# Antibody variants against a Turicibacter acetyltransferase

A phenylalanine on a loop between two strands, followed directly by a glutamate, marked the site where both antibody chains met the [ribosomal protein bS18]-alanine N-acetyltransferase of Turicibacter. All structures and outcomes described here were predicted by a model, and none was measured.

Target sequence: MMIRKMKESDISVLNQIHEELFHQSFNFVDYAAEKMFHYGIVLEDKGEILGYLVGQLVFEMGDLFYIAVNPTKRGNGYGLKLMDKFISDAKCLLAETISLEVRVSNQPAISLYEKCGFLRASVRKNYYSDGEDALLMVYYFNT

Starting antibody Fv: VH: QVQLVQSGAEVKKPGASVKVSCKAFGYTFTFHFIHWVRQAPGQGLEWVGWILPYDGRTNYAQKFQGRVTMTRDTSISTAYMELSRLRSDDTAVYYCARLSVDQLGLGIWGQGTMVTVSS VL: DIQMTQSPSSVSASVGDRVTIACRASESLRYGANWYQQRPGKAPQLLIYASSKLQSGVPSRFSGSGSGTDFTLTINSLQPEDFATYYCQQLSFHSGTFGGGTKLEIK

Backbone model:
Amino acid sequence: MMIRKMKESDISVLNQIHEELFHQSFNFVDYAAEKMFHYGIVLEDKGEILGYLVGQLVFEMGDLFYIAVNPTKRGNGYGLKLMDKFISDAKCLLAETISLEVRVSNQPAISLYEKCGFLRASVRKNYYSDGEDALLMVYYFNT
Amino acid sequence: QVQLVQSGAEVKKPGASVKVSCKAFGYTFTFHFIHWVRQAPGQGLEWVGWILPYDGRTNYAQKFQGRVTMTRDTSISTAYMELSRLRSDDTAVYYCARLSVDQLGLGIWGQGTMVTVSS
Amino acid sequence: DIQMTQSPSSVSASVGDRVTIACRASESLRYGANWYQQRPGKAPQLLIYASSKLQSGVPSRFSGSGSGTDFTLTINSLQPEDFATYYCQQLSFHSGTFGGGTKLEIK
Repeated sequence: MMIRKMKESDISVLNQIHEELFHQSFNFVDYAAEKMFHYGIVLEDKGEILGYLVGQLVFEMGDLFYIAVNPTKRGNGYGLKLMDKFISDAKCLLAETISLEVRVSNQPAISLYEKCGFLRASVRKNYYSDGEDALLMVYYFNT
Repeated sequence: QVQLVQSGAEVKKPGASVKVSCKAFGYTFTFHFIHWVRQAPGQGLEWVGWILPYDGRTNYAQKFQGRVTMTRDTSISTAYMELSRLRSDDTAVYYCARLSVDQLGLGIWGQGTMVTVSS
Repeated sequence: DIQMTQSPSSVSASVGDRVTIACRASESLRYGANWYQQRPGKAPQLLIYASSKLQSGVPSRFSGSGSGTDFTLTINSLQPEDFATYYCQQLSFHSGTFGGGTKLEIK
């Protein structure tokens, strides 16, 4: 089992997982190319992708866009492993914060982020297309 | 090809507002910062601020706090800069520029939008 | 805010000459300095990023150097198309301050 950078051969599987979980498409091409701002990692075991994380690290700022664990593999701490890697890499790049938005109804994700040390910052009313509010959460590095 | 195309020239009276658009082509709009930079006639470049289209976060130069608003419409890959309470010294060419993915620099620029403020 | 002091404000040189433009930041730059060329009536164009890295498509006669607070742009063997104004910049999510510019005039 390992966490590694995304690569082009992952995209087909990542599209499948992303569509199943988020019911929308996402362009993984730049994340698989490992462009400077684009942060993309996968959790893999014996060639099977167990989960992924995409975000960005630009100057002093990190952003988490998506974290996903294969639904059949949930409950094994894989989301925490992915988050810990992202936070560690952001620290090495001298980020000051990591920000994210999450549906207020998504308690499992909120609990994961709080375990990682993210703090609730604000609520954005009617943020999502179906009218659901978003919770803004921020991780602060020591400055 | 990666390209930024801006709205046409504007002539405004002092005290009015102007909204300049910047339409992006050839890349994933939502995940790349758009910066705004202006240049008064015969003068140097002046940074106005940035927007991240993904969630609409902004940061503005202190000089423009309270007068500038940057927004975007992700459905049409377009960023906007609105400047209010215009003064004659706001006369400038306004550029949008994208932060390049492999550099920490502004690698892609729009053609510029001339905003003239005159009584 | 970080200030960028650029010198000289103008320079006259001949085709084939070597020109050096200096830029000083009011504090050490974590991400280095960027350099832009602006030809009359055109948008700026990125030449150098991270102090010394050449942007794709920029001729090799352009080079950048420096660290901390002191940065230079060098143009070797000037060409007629290098007649333009040059700007240094510091850039982070906090600000994006430009230097005052250097107008390069070809004699």

Heavy- and light-chain residues carry the prefixes H: and L:, target residues carry none, and numbering is sequential along each chain. The loop pair, Phe59 and Glu60, initially lay against CDR-L1 and CDR-L3. CDR-H3 reached Phe59 and Phe37, while CDR-H2 faced the strands bearing Asp63, Phe65 and Glu101. Each trial was built on and compared with the incumbent, the best design up to that point.

## CDR-H2 and the edge of CDR-L3

Trial 1 changed H:aspartate 55 to asparagine, and by the model the variant was more likely to bind. The aspartate had sat close to two other acids, Asp63 and Glu101. Asparagine kept the backbone hydrogen bond to Arg124 and lay against Glu101, hydrogen-bonding to it, so relief of charge repulsion was a plausible cause. Elsewhere, L:Arg30 gained a hydrogen bond to the Leu94 backbone. This variant became the incumbent.

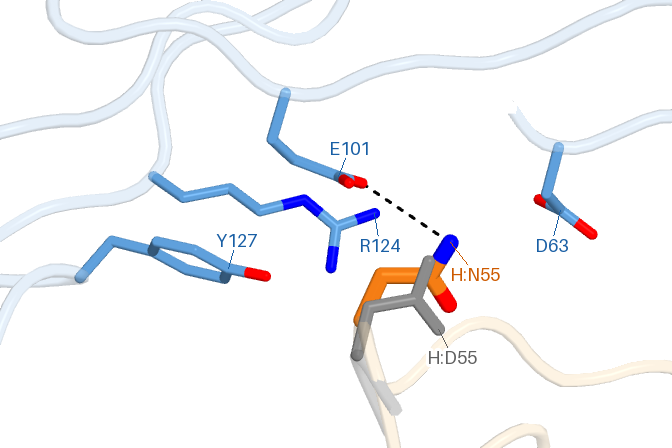
H:aspartate 55 to asparagine, with the old side chain gray, the new one orange, and target residues Asp63, Glu101, Arg124 and Tyr127 blue. Dashes in these pictures mark polar contacts in a single prediction; the description keeps to bonds found in a majority of the models.

In trial 2, mutating H:arginine 57 to histidine made predicted binding far less likely. Arginine had formed a salt bridge with Asp63 and a hydrogen bond to Ser99. The variant could not be placed reliably, but a shorter, mostly neutral histidine probably could not supply those interactions.

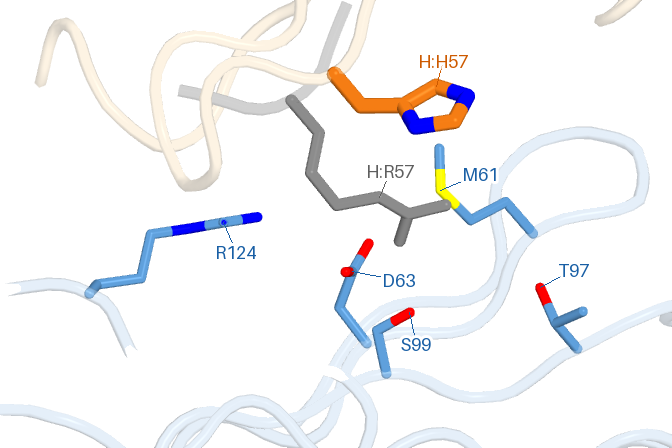
H:arginine 57 to histidine, near Met61, Asp63, Ser99 and Arg124.

Trial 3, L:serine 92 to leucine, was less likely to bind according to the model. This CDR-L3 serine had only grazed Phe59 and Glu60, and the variant had no dependable pose. Space may have been limited, although the contacts did not establish this.

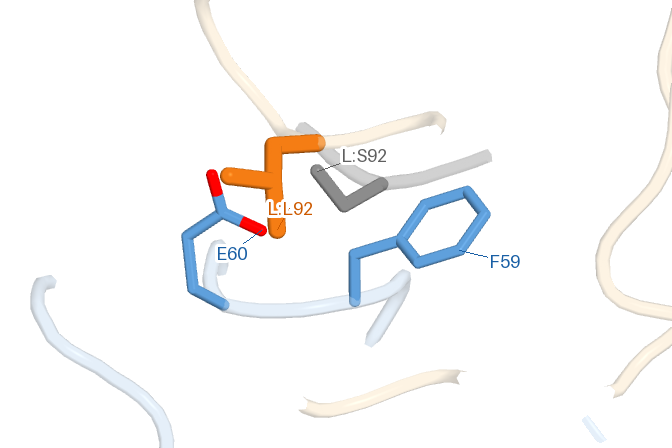
L:serine 92 to leucine, beside Phe59 and Glu60.

Trial 4 combined H:tyrosine 54 to threonine with L:serine 92 to glutamate, and the model judged binding far less likely. The tyrosine had rested on Phe65 and made a backbone hydrogen bond to Tyr127. No reliable complex emerged. Losing the ring or adding an acid near Glu60 could each have contributed.

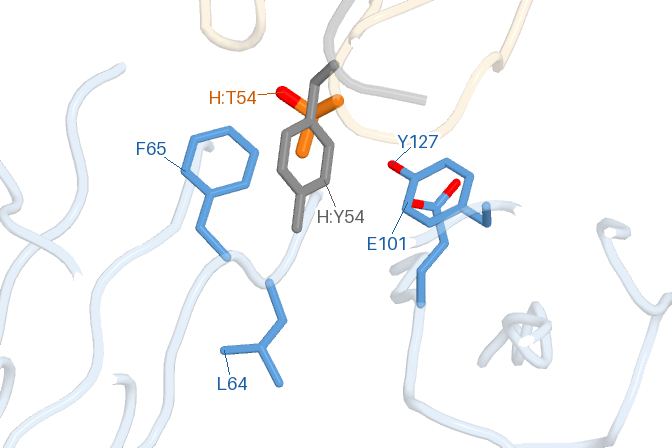
H:tyrosine 54 to threonine, with Leu64, Phe65, Glu101 and Tyr127.

With H:arginine 57 to valine, trial 5 was far less likely to bind in the prediction. Its placement was uncertain, but a valine side chain could neither pair with Asp63 nor hydrogen-bond to Ser99. Together with histidine, it suggested a need for arginine's reach and polar tip.

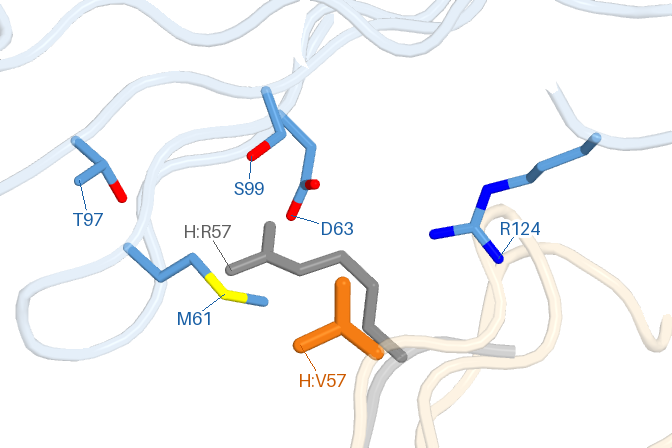
H:arginine 57 to valine, near Asp63, Thr97, Ser99 and Arg124.

## The hydrophobic surface under CDR-H3 and CDR-H1

Trial 6 mutated H:serine 100 to isoleucine, which left the design far less likely to bind, by the model. The serine had made only marginal contact with Phe37, and the variant lacked a trustworthy pose, so contacts did not explain the loss. A branched side chain may have disturbed the shape of CDR-H3.

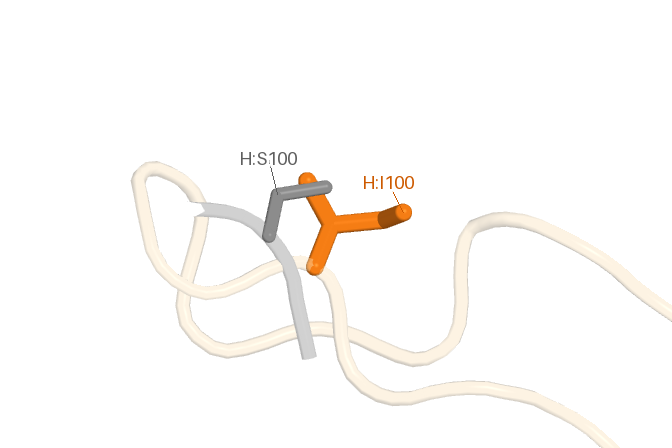
H:serine 100 to isoleucine, with no target residue near enough to be drawn.

The model rated trial 7, H:phenylalanine 33 to tryptophan, far less likely to bind. The CDR-H1 phenylalanine had nestled against Val58 and Met61. With tryptophan the binding mode was unresolved, possibly because that space could not accept a larger ring system.

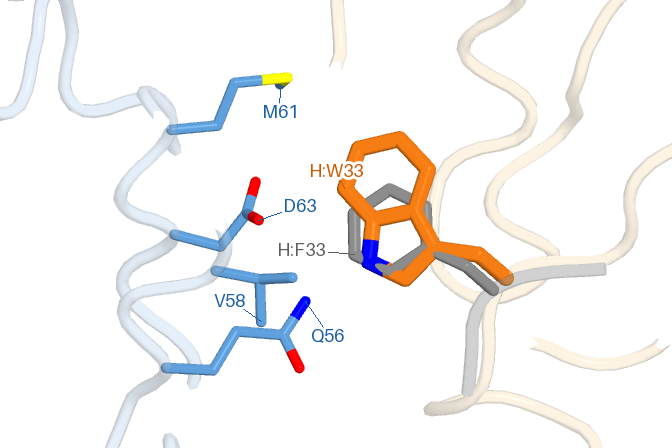
H:phenylalanine 33 to tryptophan, among Gln56, Val58, Met61 and Asp63.

In trial 8, H:leucine 104 to aspartate, binding was computed to be far less likely. The CDR-H3 leucine had contacted Met36, Phe37 and Phe59. The variant could not be positioned with confidence, consistent with the cost of burying a charge among nonpolar side chains.

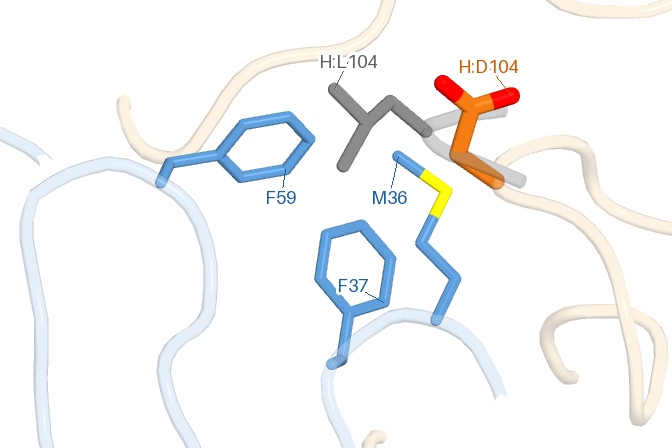
H:leucine 104 to aspartate, with Met36, Phe37 and Phe59.

## The stretch from Gln56 to Phe65

Trial 9 changed H:leucine 52 to phenylalanine and gave a design that the model found more likely to bind. Leucine had scarcely reached Gln56, Met61 and Asp63 from CDR-H2, whereas the ring lay against Gln56, Asp63 and Phe65, apparently filling a gap. L:Ser92 gained a hydrogen bond to Glu60, and H:Leu99 lost its packing against Phe37. The mutation was carried forward.

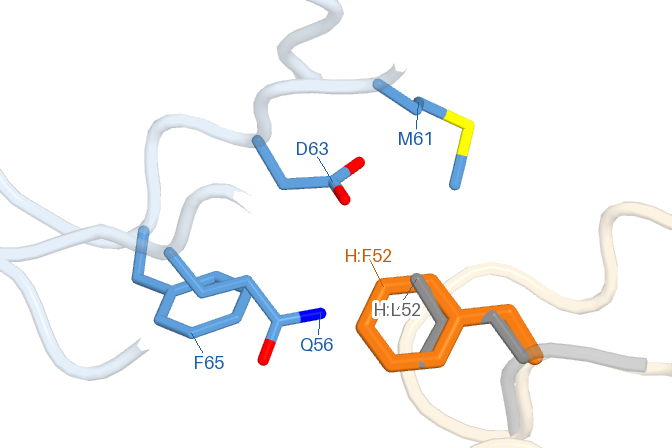
H:leucine 52 to phenylalanine, among Gln56, Met61, Asp63 and Phe65.

Mutating L:phenylalanine 93 to serine in trial 10 made binding far more likely, by the model. The CDR-L3 ring had leaned on Phe59 and Met61. Serine gave up Phe59, kept the Met61 contact and the backbone hydrogen bond to Glu60, and added a side-chain hydrogen bond to that glutamate, while L:Ser92 lost its own. A small hydroxyl donor seemed to suit the acid better than a bulky ring. This design became the incumbent.

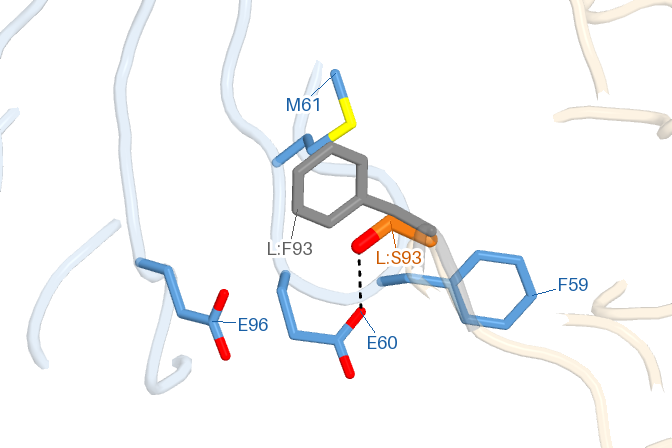
L:phenylalanine 93 to serine, with Phe59, Glu60, Met61 and Glu96.

## The Lys35 loop, CDR-L1 and the acidic strands

Trial 11, H:aspartate 102 to arginine, was predicted to be less likely to bind. The CDR-H3 aspartate had brushed Lys35, Met36 and Phe37. Arginine pressed against Lys35, bringing like charges together, which probably outweighed a new contact between H:Val101 and Phe37.

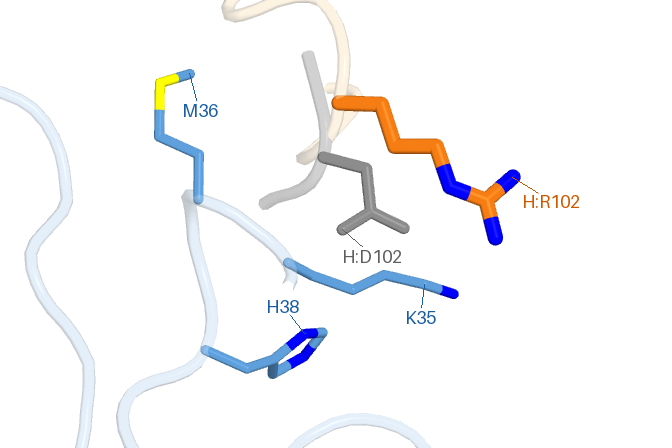
H:aspartate 102 to arginine, near Lys35, Met36 and His38.

Trial 12 paired L:arginine 30 to leucine with L:serine 92 to tyrosine, and modelled binding became far less likely. The CDR-L1 arginine had lain along Leu94 and hydrogen-bonded to its backbone, a bond unavailable to a leucine side chain. Tyrosine added bulk near Phe59 and Glu60. The pose was unreliable, and neither mutation could be singled out.

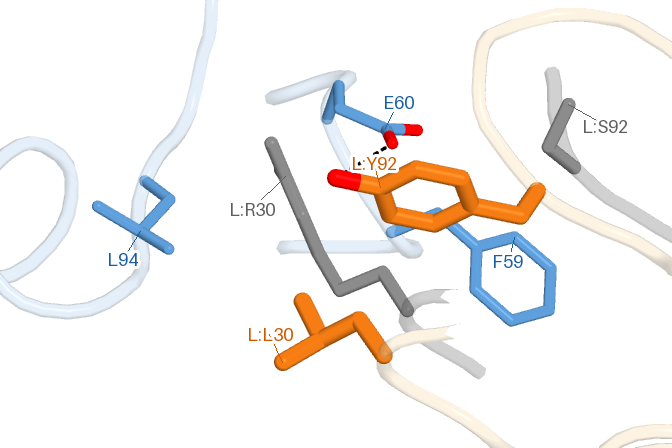
L:arginine 30 to leucine and L:serine 92 to tyrosine, with Phe59, Glu60 and Leu94.

For trial 13, L:tyrosine 31 to threonine with L:serine 92 to isoleucine, the model found binding far less likely. The tyrosine had covered Phe59 and Glu60, which the serine only skimmed. No dependable placement resulted, and ring loss, crowding at L:92, or both may have been responsible.

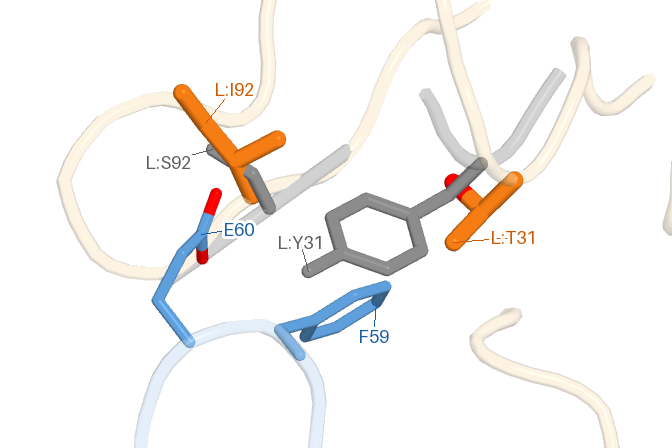
L:tyrosine 31 to threonine and L:serine 92 to isoleucine, overlaid on the earlier design's pose beside Phe59 and Glu60.

Trial 14 introduced H:asparagine 55 to tyrosine and H:aspartate 102 to tyrosine, and was far less likely to bind by the model's estimate. H:Tyr55 kept the backbone bond to Arg124, contacted Asp63, Ser99, Leu100 and Glu101, and exchanged the Glu101 hydrogen bond for bonds to the backbones of Leu64, Ser99 and Leu100. H:Tyr102 lay against Lys35 and hydrogen-bonded to Asp30, while H:Val101 reached Phe37. These richer contacts did not explain the outcome.

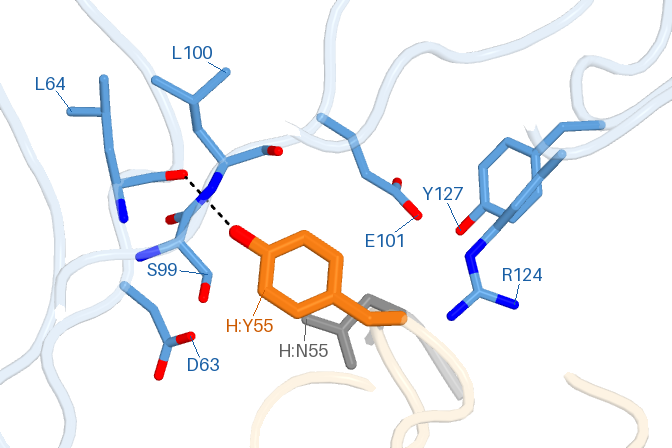
H:asparagine 55 to tyrosine, among Asp63, Leu64, Ser99, Leu100, Glu101 and Arg124.

Trial 15 combined H:valine 101 to aspartate with L:tyrosine 31 to phenylalanine, and the model considered it more likely to bind. Valine had rested on His38, whereas aspartate lightly touched Lys35, and the neighbouring H:Asp102 gained contact with Met36. L:Phe31 preserved the packing against Phe59 and Glu60. An acid near Lys35 may have helped, but the effects were not separated. Both mutations entered the incumbent.

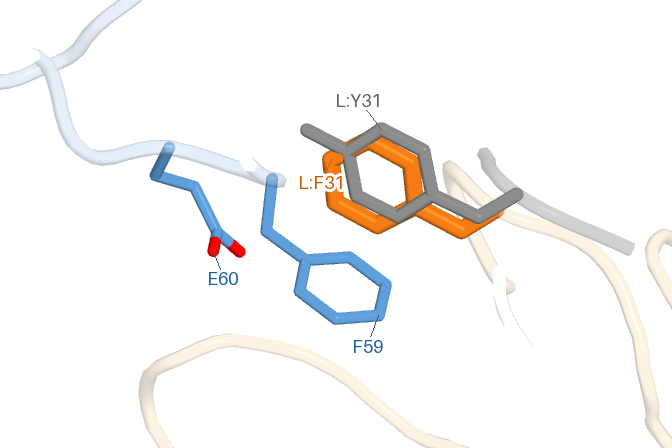
L:tyrosine 31 to phenylalanine, beside Phe59 and Glu60.

Changing H:asparagine 55 to lysine in trial 16 made predicted binding less likely. Lysine formed a salt bridge with Asp63, bonded to the Ser99 backbone and ran along Ser99, Leu100 and Glu101. However, the hydrogen bond to Glu101 disappeared, as did that between H:Arg57 and Ser99. The longer chain may have competed with the neighbouring arginine.

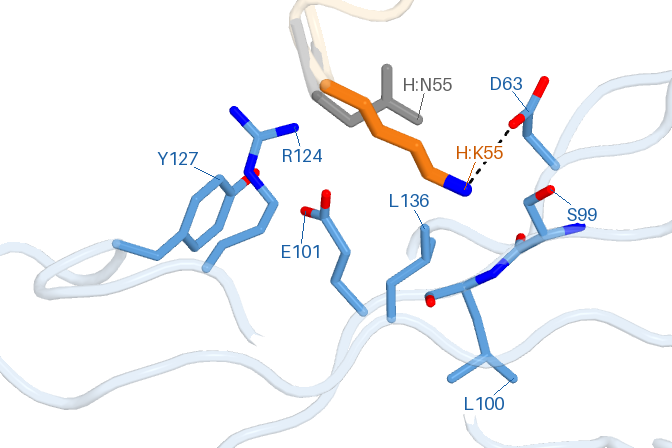
H:asparagine 55 to lysine, among Asp63, Ser99, Leu100, Glu101 and Arg124.

Trial 17 joined L:arginine 30 to tryptophan with L:phenylalanine 31 to leucine, a pair far less likely to bind according to the model. Arginine had hydrogen-bonded to the backbones of Leu93 and Leu94, and the ring had lain over Phe59 and Glu60. The variant's pose was uncertain, and losing either interaction might have mattered.

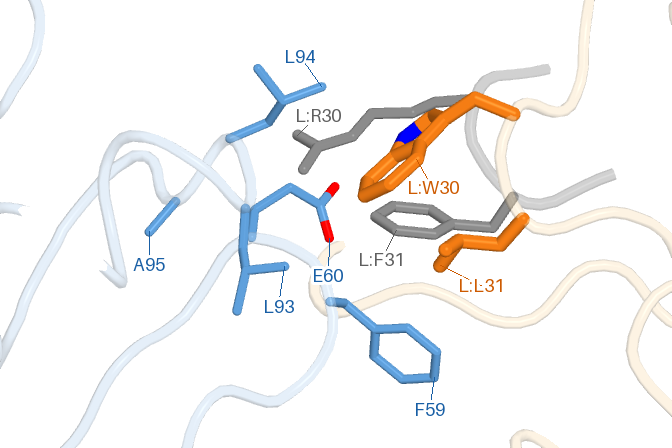
L:arginine 30 to tryptophan and L:phenylalanine 31 to leucine, with Phe59, Glu60, Leu93 and Leu94.

## The interface as a whole

The best design was that of trial 15, which carried H:Phe52, H:Asn55, H:Asp101, L:Phe31 and L:Ser93. By the model, it was far more likely to bind than the start, and its interface was confidently predicted.

Final sequence: VH: QVQLVQSGAEVKKPGASVKVSCKAFGYTFTFHFIHWVRQAPGQGLEWVGWIFPYNGRTNYAQKFQGRVTMTRDTSISTAYMELSRLRSDDTAVYYCARLSDDQLGLGIWGQGTMVTVSS VL: DIQMTQSPSSVSASVGDRVTIACRASESLRFGANWYQQRPGKAPQLLIYASSKLQSGVPSRFSGSGSGTDFTLTINSLQPEDFATYYCQQLSSHSGTFGGGTKLEIK

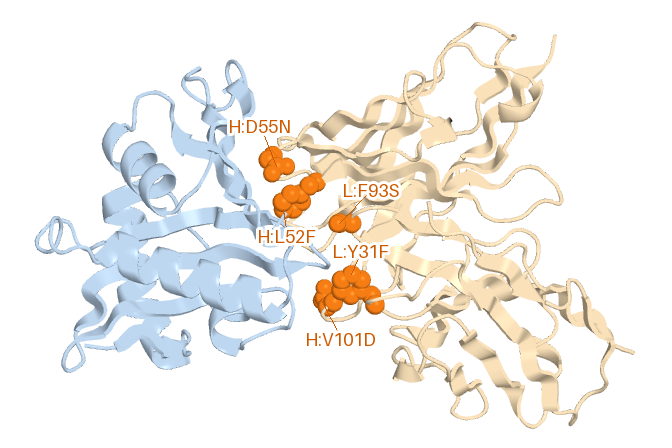
The whole final complex, with the target pale blue, the binder pale orange and side chains differing from the start as orange spheres.

The predictions favored a nonpolar centre, with H:Leu99, H:Leu104, L:Leu91 and an aromatic L:31 around Phe59, and H:Phe33 and H:Trp50 against Met61. Rings at H:31, H:52 and H:54 gathered around Phe65. On the acidic strands, the preference was for a compact, neutral amide at H:55 and arginine at H:57, which retained its Ser99 hydrogen bond in the final complex, though not its Asp63 salt bridge. Glu60 was best matched by a small donor at L:93. At the margins, the favored design kept L:Arg30 against the Leu93 and Leu94 backbones, L:His94 bonded to Glu96, and acidic residues near Lys35.

The predictions disfavored like charges facing each other at H:55 or H:102, an acid at H:104, shorter residues at H:57, and added bulk at H:33, H:100 or L:92. Additional contacts alone did not make a variant more likely to bind in the model.